The target, a bacterial restriction alleviation protein of the Lar family: MAEDKKHNCHVCGLYSEDLPWGKDGQSPTYIICDCCGVEFGNEDYTVESTKKYREEWIKKGAPWFISKAKPLNWSLERQLMNIPNKFK

The starting antibody Fv: VH: EVQLVQSGAEVKKPGSSVKVSCKASGGSFSYDFYSWVRQAPGQGLEWMGGIFPILGTINYAQKFQGRVTITADESTSTAYMELSSLRSEDTAVYYCARLQYDEKKRRLQEASWGQGTLVTVSS VL: NFMLTQPHSVSESPGKTVTISCTRSSGSIGSRFVYWYQQRPGSAPTTVIYRNNQRPSGVPDRFSGSIDSSSNSASLTISGLKTEDEADYYCQSREVFDYIYVFGGGTKLTVL

This is the structural model for those sequences.
Amino acid sequence: MAEDKKHNCHVCGLYSEDLPWGKDGQSPTYIICDCCGVEFGNEDYTVESTKKYREEWIKKGAPWFISKAKPLNWSLERQLMNIPNKFK
Amino acid sequence: EVQLVQSGAEVKKPGSSVKVSCKASGGSFSYDFYSWVRQAPGQGLEWMGGIFPILGTINYAQKFQGRVTITADESTSTAYMELSSLRSEDTAVYYCARLQYDEKKRRLQEASWGQGTLVTVSS
Amino acid sequence: NFMLTQPHSVSESPGKTVTISCTRSSGSIGSRFVYWYQQRPGSAPTTVIYRNNQRPSGVPDRFSGSIDSSSNSASLTISGLKTEDEADYYCQSREVFDYIYVFGGGTKLTVL
């Protein structure tokens, strides 16, 4: 079931084996997303701040925080589909 | 080992500006968070501002907003702090400090300090 | 903005234990990591505790850090005090939602 998408970054939709906000969705890890560079528990806290961070990130060309982690044939549009619905 | 080496001491007149450099070695410069901290004689540590180069994030303490400019040059692994409109109260040792990104923990973690740069503002 | 309040000075005899407090004025002390720095006269600060309770390599295990949610404070504890521990100690944390950092006022530790 992917209805809550607890494995996915609120900003960019990147999947993580870890849970960015923990099992309860309310325990932020303060890990920095390898893709968009958001700190879980900071800019991704509210819907408004999440969207603001995403807009600025996309405006900069959606750079990867860890450039080596960027998959071959990466698609921004496909990854954004994985954003939890609340944060779209 | 990560080292932070700062530029040498400066003597400045009131009303002028000073630009202090902080050269980082070891680690990956752009992934770390760089702070500027000052300490006036006999006083405590005062955070001035910081930069997260890879993210382009720059923040300043309210007290220094408008007088301080913090930049980073990724090609030389050097952070800079420029303080303008200097006054005698700006006489202090200026430190750079670095919060290192830990790739395993994927967080900013350990802090390290430069040796300090004395800036003396006198007529 | 928030403040971190430390006692101005503490003193204790060699071999004893001292605790230096760091109280946060707003926002939870547990929301962001607390750092502790030692500074000897004429020297740059060095890190003795990071991420609330972690020691950098080379820092003796008699240095420890803790968080107390009920008093909204962090503490640095130094056991087995040595004369070489005489220094100024600063706590540091950041704003919950910004990369803006704040130092405590500093505590002068005297080892008598």

Binder residues are marked HC (heavy chain) or LC (light chain) and numbered sequentially along each chain; unmarked residues are the target's. The site combines strand residues Y30, I31, I32, G37 and E39 with loops bearing acidic D18, D34 and E43, polar N42, aromatic Y45 and hydrophobic F65 and I66. All structures and outcomes here are predictions, with no affinity measurements behind them. Each trial mutates the template, the best design so far.

HC R107 lies against Y30 and I31. What does HC R107→Y do?

Prediction: The rank is about the same, and the template stays. Tyrosine keeps I31 but loses Y30, while LC F97 picks up T46. The charge here seems dispensable.

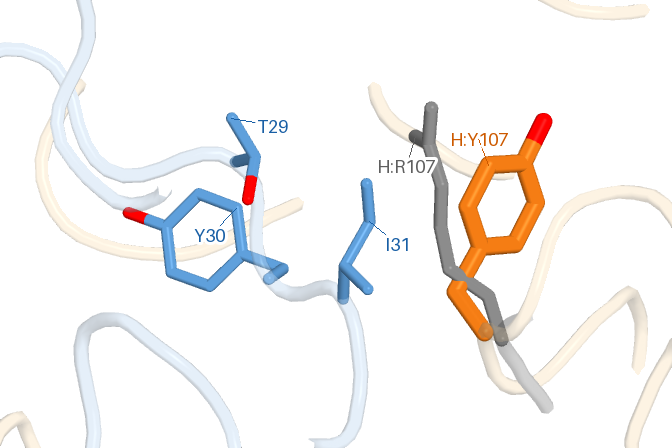
HC R107→Y near Y30 and I31, with the old side chain gray, the new one orange and target residues blue. Throughout, dashed lines are the polar contacts of just the one model drawn; the text goes by what most predictions agree on, which may be fewer bonds.

What if HC R107→F, at that same contact, joins LC S31→L, where serine's backbone hydrogen-bonds to Y30?

Prediction: The pair ranks level with the template and is set aside. Phenylalanine only grazes Y30, and leucine brushes Y30 and Y45, suggesting some tolerance at both positions.

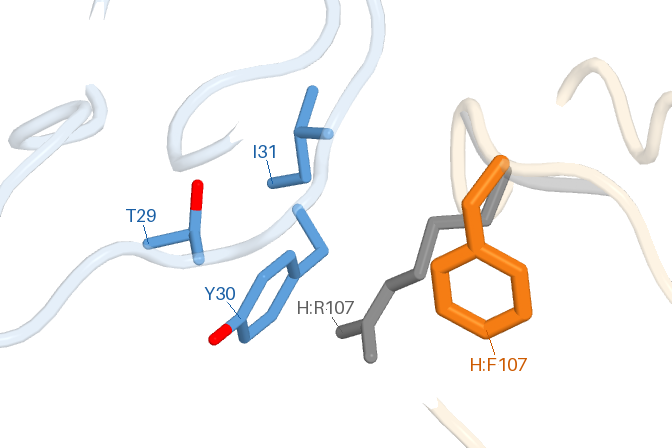
HC R107→F beside T29, Y30 and I31.

HC L55 rests on G37 and F65, its backbone hydrogen-bonded to K60. How does HC L55→K fare?

Prediction: It ranks better and becomes the template. Lysine keeps F65, hydrogen-bonds to the G37 backbone and forms a salt bridge with E43. Its long carbon stem probably stands in for leucine while its amine pairs with the acid.

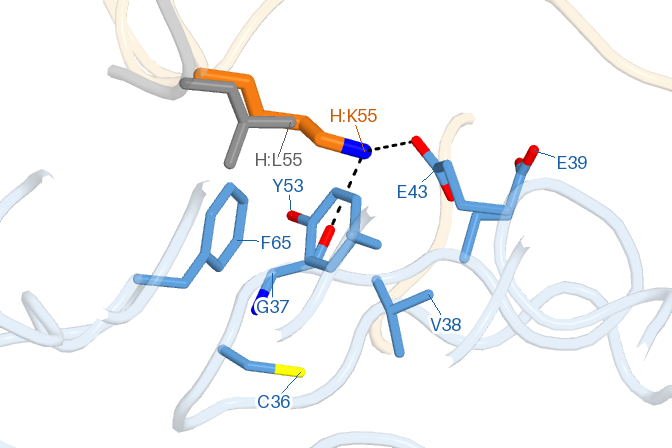
HC L55→K among G37, E39, E43 and F65.

With lysine touching G37, E43 and F65, what follows from HC K55→M?

Prediction: The design ranks worse, so lysine stays. Methionine shows only a backbone hydrogen bond to K60. It is similarly long and flexible but neutral, which points to the missing amine as the cause.

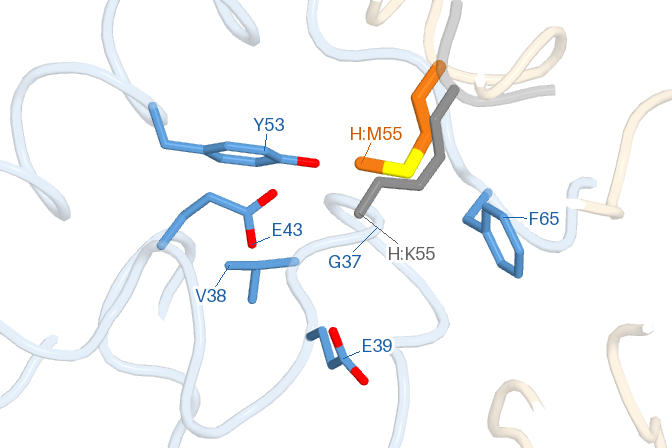
HC K55→M with G37, E43, Y53 and F65.

HC F52 sits against I32 and F65. What happens when HC F52→V accompanies HC K55→T, which replaces the partner of E43?

Prediction: Together they rank far lower and are dropped. Valine has no lasting contact, and threonine retains only F65. Both shorter side chains probably lack reach, though we cannot divide the blame between them.

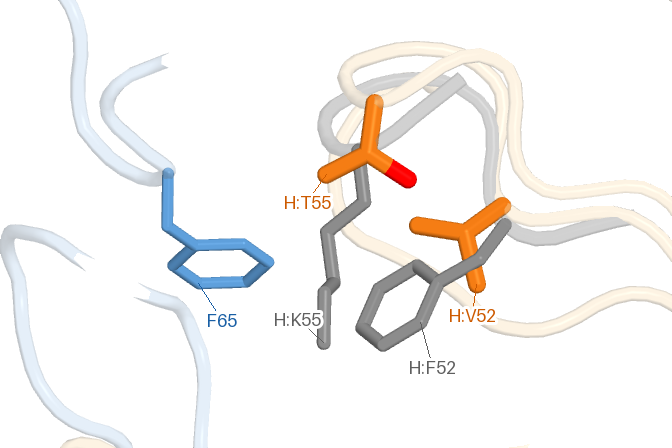
HC K55→T and HC F52→V near F65, with the old binder laid onto the new pose.

LC S31 meets Y30 through its backbone. Does the bulk of LC S31→W matter?

Prediction: The rank hardly moves, and serine remains. Tryptophan preserves the hydrogen bond and leans on W21 and P28. A backbone bond needs no particular side chain, but the contacts do not explain why the added packing earns nothing.

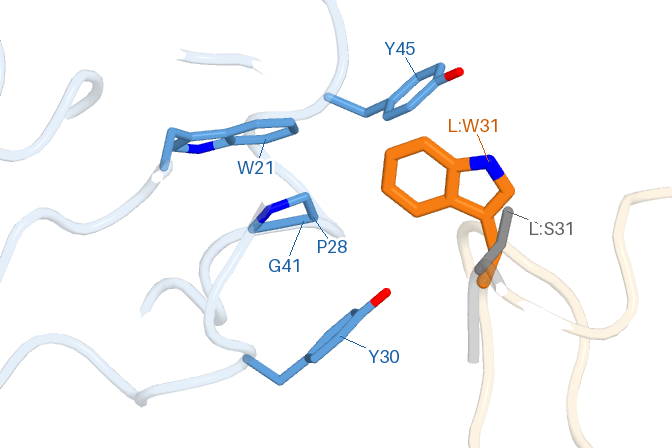
LC S31→W near W21, P28 and Y30.

HC I54 touches F65. HC R106 forms salt bridges with D18 and D34, lies on I31 and bonds backbone to backbone with I32. What about HC I54→V with HC R106→K?

Prediction: They rank about even with the template, which stands. Valine still meets F65, and lysine holds D34 and I32. Contacts with D18 and I31 lapse, as does that of LC R32 with N42. Conserving each side chain's character apparently suffices.

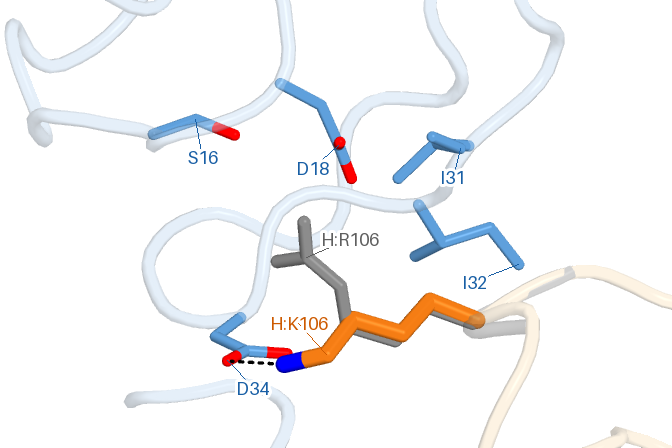
HC R106→K with D18, I31, I32 and D34.

Return to HC R107, on Y30 and I31, and LC S31, bonded to Y30. Where do HC R107→M and LC S31→Y place the design?

Prediction: At much the same rank, so neither is kept. Methionine preserves the packing, plausibly by mimicking arginine's stem. Tyrosine skims Y30, G41 and N42, and LC V96 gains contact with Y45.

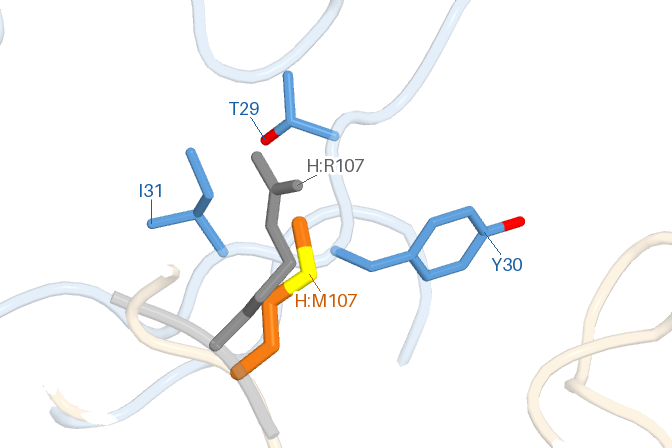
HC R107→M beside T29, Y30 and I31.

HC K55 links G37 and E43 while lying against aromatic F65. What comes of a ring there, HC K55→F?

Prediction: It is expected to destabilize the complex greatly and is discarded. The ring contacts C36, G37, P63 and F65, and LC Y99 settles against E43. Nonpolar packing seemingly cannot replace lysine's polar bonds.

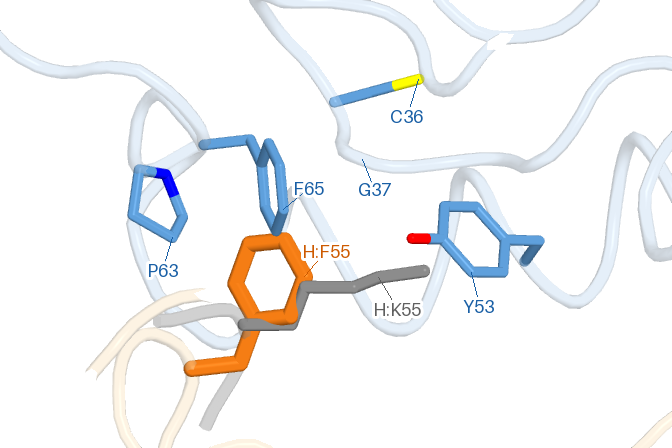
HC K55→F near C36, G37, P63 and F65, with the old binder laid onto the new pose.

HC Y101 covers I32 and F65. How does HC Y101→L rank when paired with LC S31→I at the Y30 contact?

Prediction: Far worse, leaving the template unchanged. Leucine reaches only F65, and HC R106 loses D18 and I31. Isoleucine keeps the backbone bond and adds Y45. Since LC position 31 tolerates other residues, the lost ring is the likelier cause, though it is not tested alone.

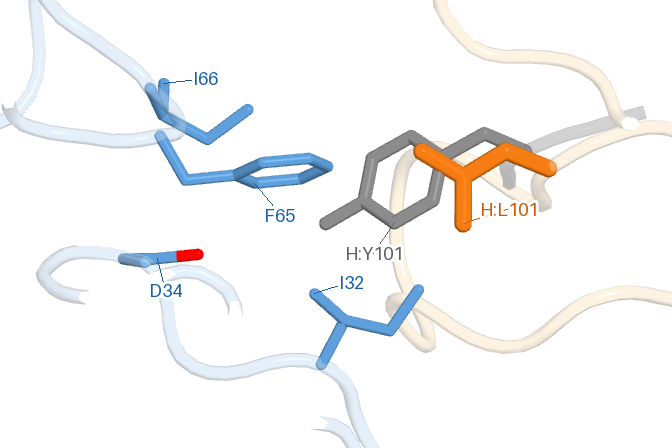
HC Y101→L with I32, D34, F65 and I66.

HC R106 touches both the acids D18 and D34 and the hydrophobic I31 and I32. What do we expect from HC R106→L?

Prediction: It ranks far lower, and arginine stays. No reliable pose emerges, so new contacts cannot be read. Given that lysine is tolerated, positive charge near D34 probably matters.

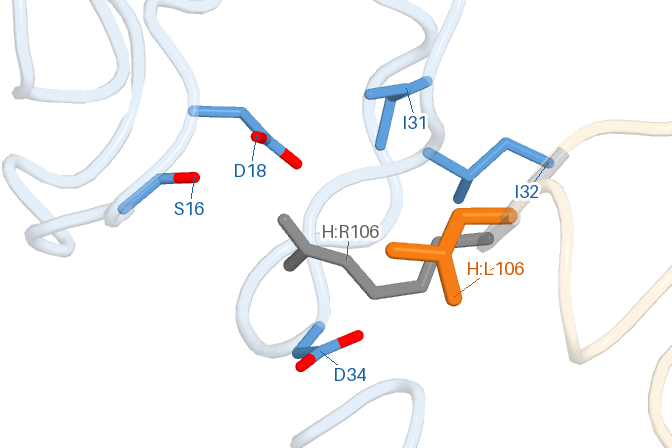
HC R106→L with D18, I31, I32 and D34.

Its neighbor HC K105 only grazes I31. Does HC K105→F change anything?

Prediction: The ranking holds steady, as does the template. Phenylalanine likewise just brushes I31, and LC R32 loses contact with N42. This position appears peripheral.

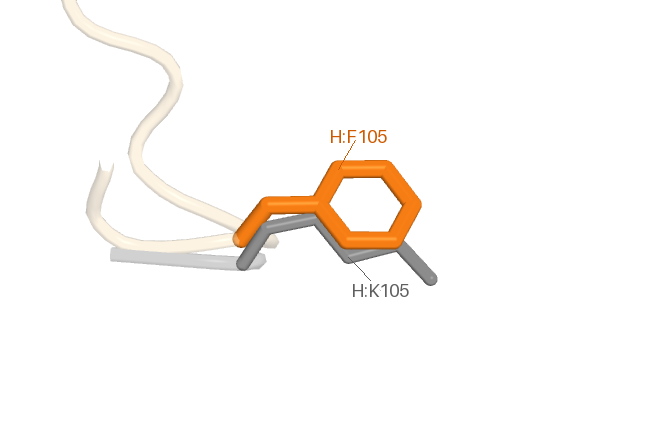
HC K105→F, with no target residue close enough to draw.

LC D98 makes glancing contact with N42. What is the effect of LC D98→S?

Prediction: The mutation is computed to stabilize the complex and enters the template. Serine's backbone hydrogen-bonds to N42, and LC F97 gains T46. A smaller, neutral residue may let the loop settle near a surface carrying acidic E39 and E43.

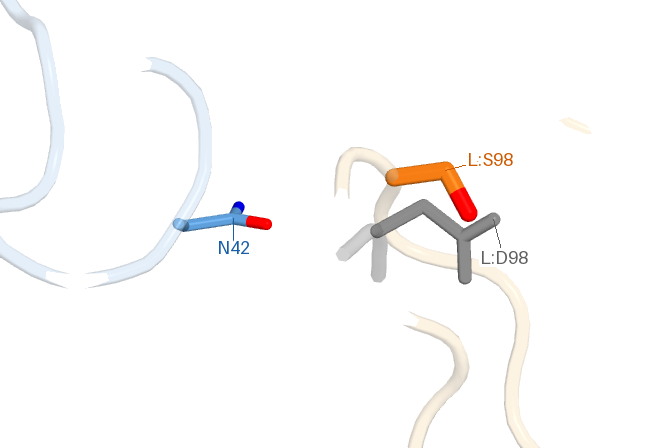
LC D98→S beside N42.

In this template HC K55 bonds with G37, E43 and K60 and rests against Y53 and F65. How about HC K55→S?

Prediction: This variant ranks far worse and is left behind. Serine retains only the backbone bond to K60. Elsewhere HC L108 gains I32 and LC R94 bonds to N42, while LC F97 loses T46. Polarity without length or charge seems insufficient.

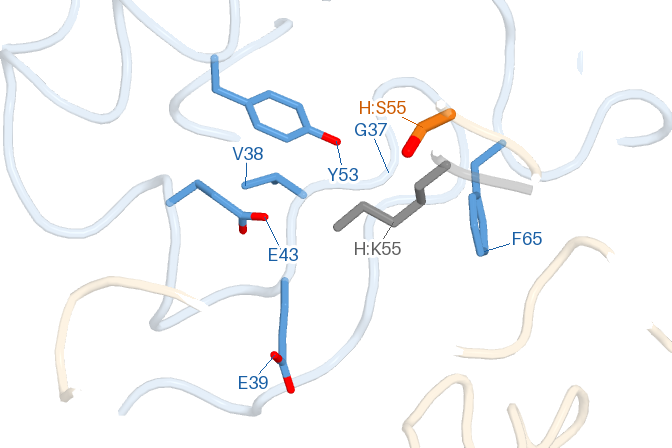
HC K55→S with G37, E43, Y53 and F65.

HC Y31 lies on F65 and I66 and hydrogen-bonds to the F65 backbone. What happens without its hydroxyl, in HC Y31→F?

Prediction: The rank is essentially unchanged, and tyrosine stays. Phenylalanine keeps the packing without the hydrogen bond, so the hydroxyl likely adds little.

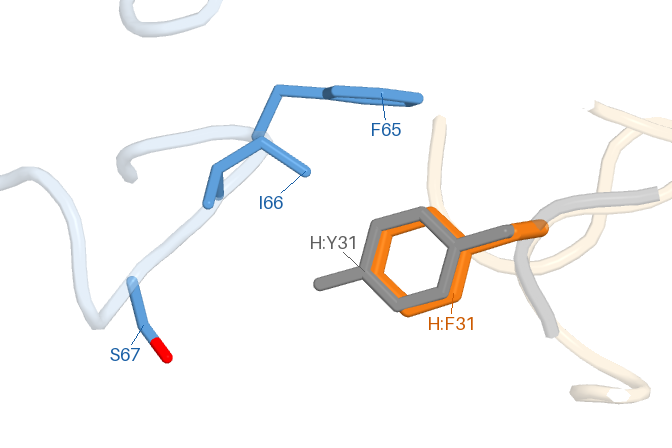
HC Y31→F near F65, I66 and S67.

HC I54 also rests on F65. How does the isomer swap HC I54→L compare?

Prediction: It ranks lower and is not adopted. Leucine still touches F65, so the contacts offer no explanation. Branching next to the backbone, shared by isoleucine and the tolerated valine, may fit better.

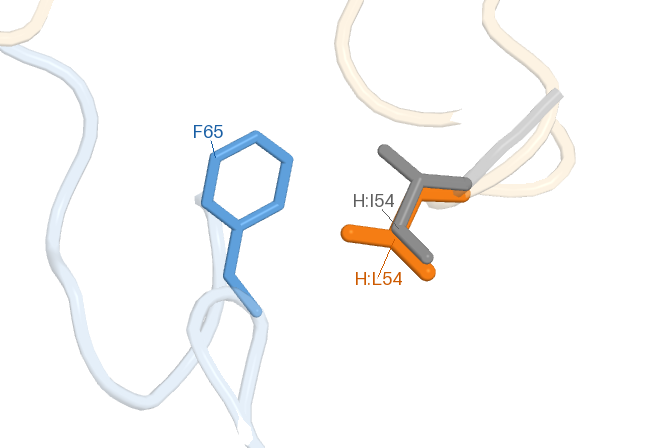
HC I54→L beside F65.

LC F97 lies against Y45, T46 and S49, and both it and LC S98 hydrogen-bond to N42 through their backbones. What do LC F97→G and LC S98→N do together?

Prediction: They rank higher, and both join the template. The backbone bonds to N42 persist, while the ring's packing disappears. Glycine and asparagine readily adopt unusual backbone angles and may ease the loop's turn, but neither can be credited alone.

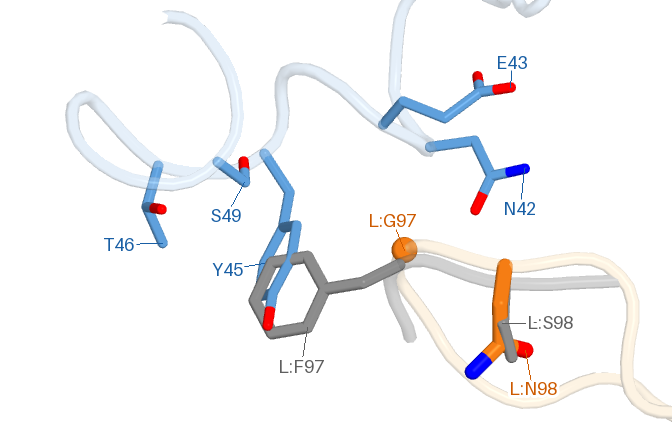
LC F97→G and LC S98→N near N42, Y45, T46 and S49.

LC R51 lightly brushes Y30. Where does LC R51→M land?

Prediction: It ranks alongside the template, which is retained. Methionine makes no persistent contact, LC R32 gains a hydrogen bond to N42, and LC Y99 loses its packing against E39. The position probably contributes little.

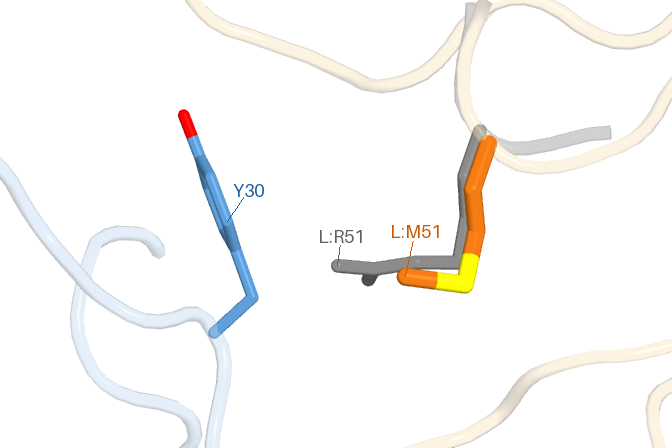
LC R51→M beside Y30.

The best design carries HC L55→K, LC F97→G and LC D98→N, and ranks far better than the start, with a confidently predicted interface: VH: EVQLVQSGAEVKKPGSSVKVSCKASGGSFSYDFYSWVRQAPGQGLEWMGGIFPIKGTINYAQKFQGRVTITADESTSTAYMELSSLRSEDTAVYYCARLQYDEKKRRLQEASWGQGTLVTVSS VL: NFMLTQPHSVSESPGKTVTISCTRSSGSIGSRFVYWYQQRPGSAPTTVIYRNNQRPSGVPDRFSGSIDSSSNSASLTISGLKTEDEADYYCQSREVGNYIYVFGGGTKLTVL

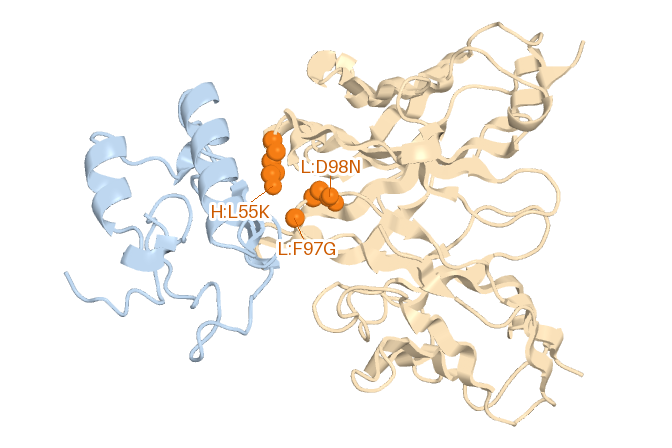
The final complex, with the target pale blue, the binder pale orange and side chains that differ from the start as orange spheres.

So what does this target want? The predictions favor long, positive side chains facing its acids: lysine at HC 55 for E43, and arginine or lysine at HC 106 for D34. They favor rings at HC 31, HC 52 and HC 101 around F65, although the evidence for the latter two comes from paired mutations, and isoleucine or valine at HC 54. Near N42 they prefer LC G97 with LC N98, bonding through the backbone, while LC R94 and LC Y99, never varied, engage E39.

They disfavor neutral residues at HC 55, leucine at HC 54 or HC 106, and aspartate at LC 98. Aromatic replacements at LC 31, HC 105 or HC 107 bring no predicted gain.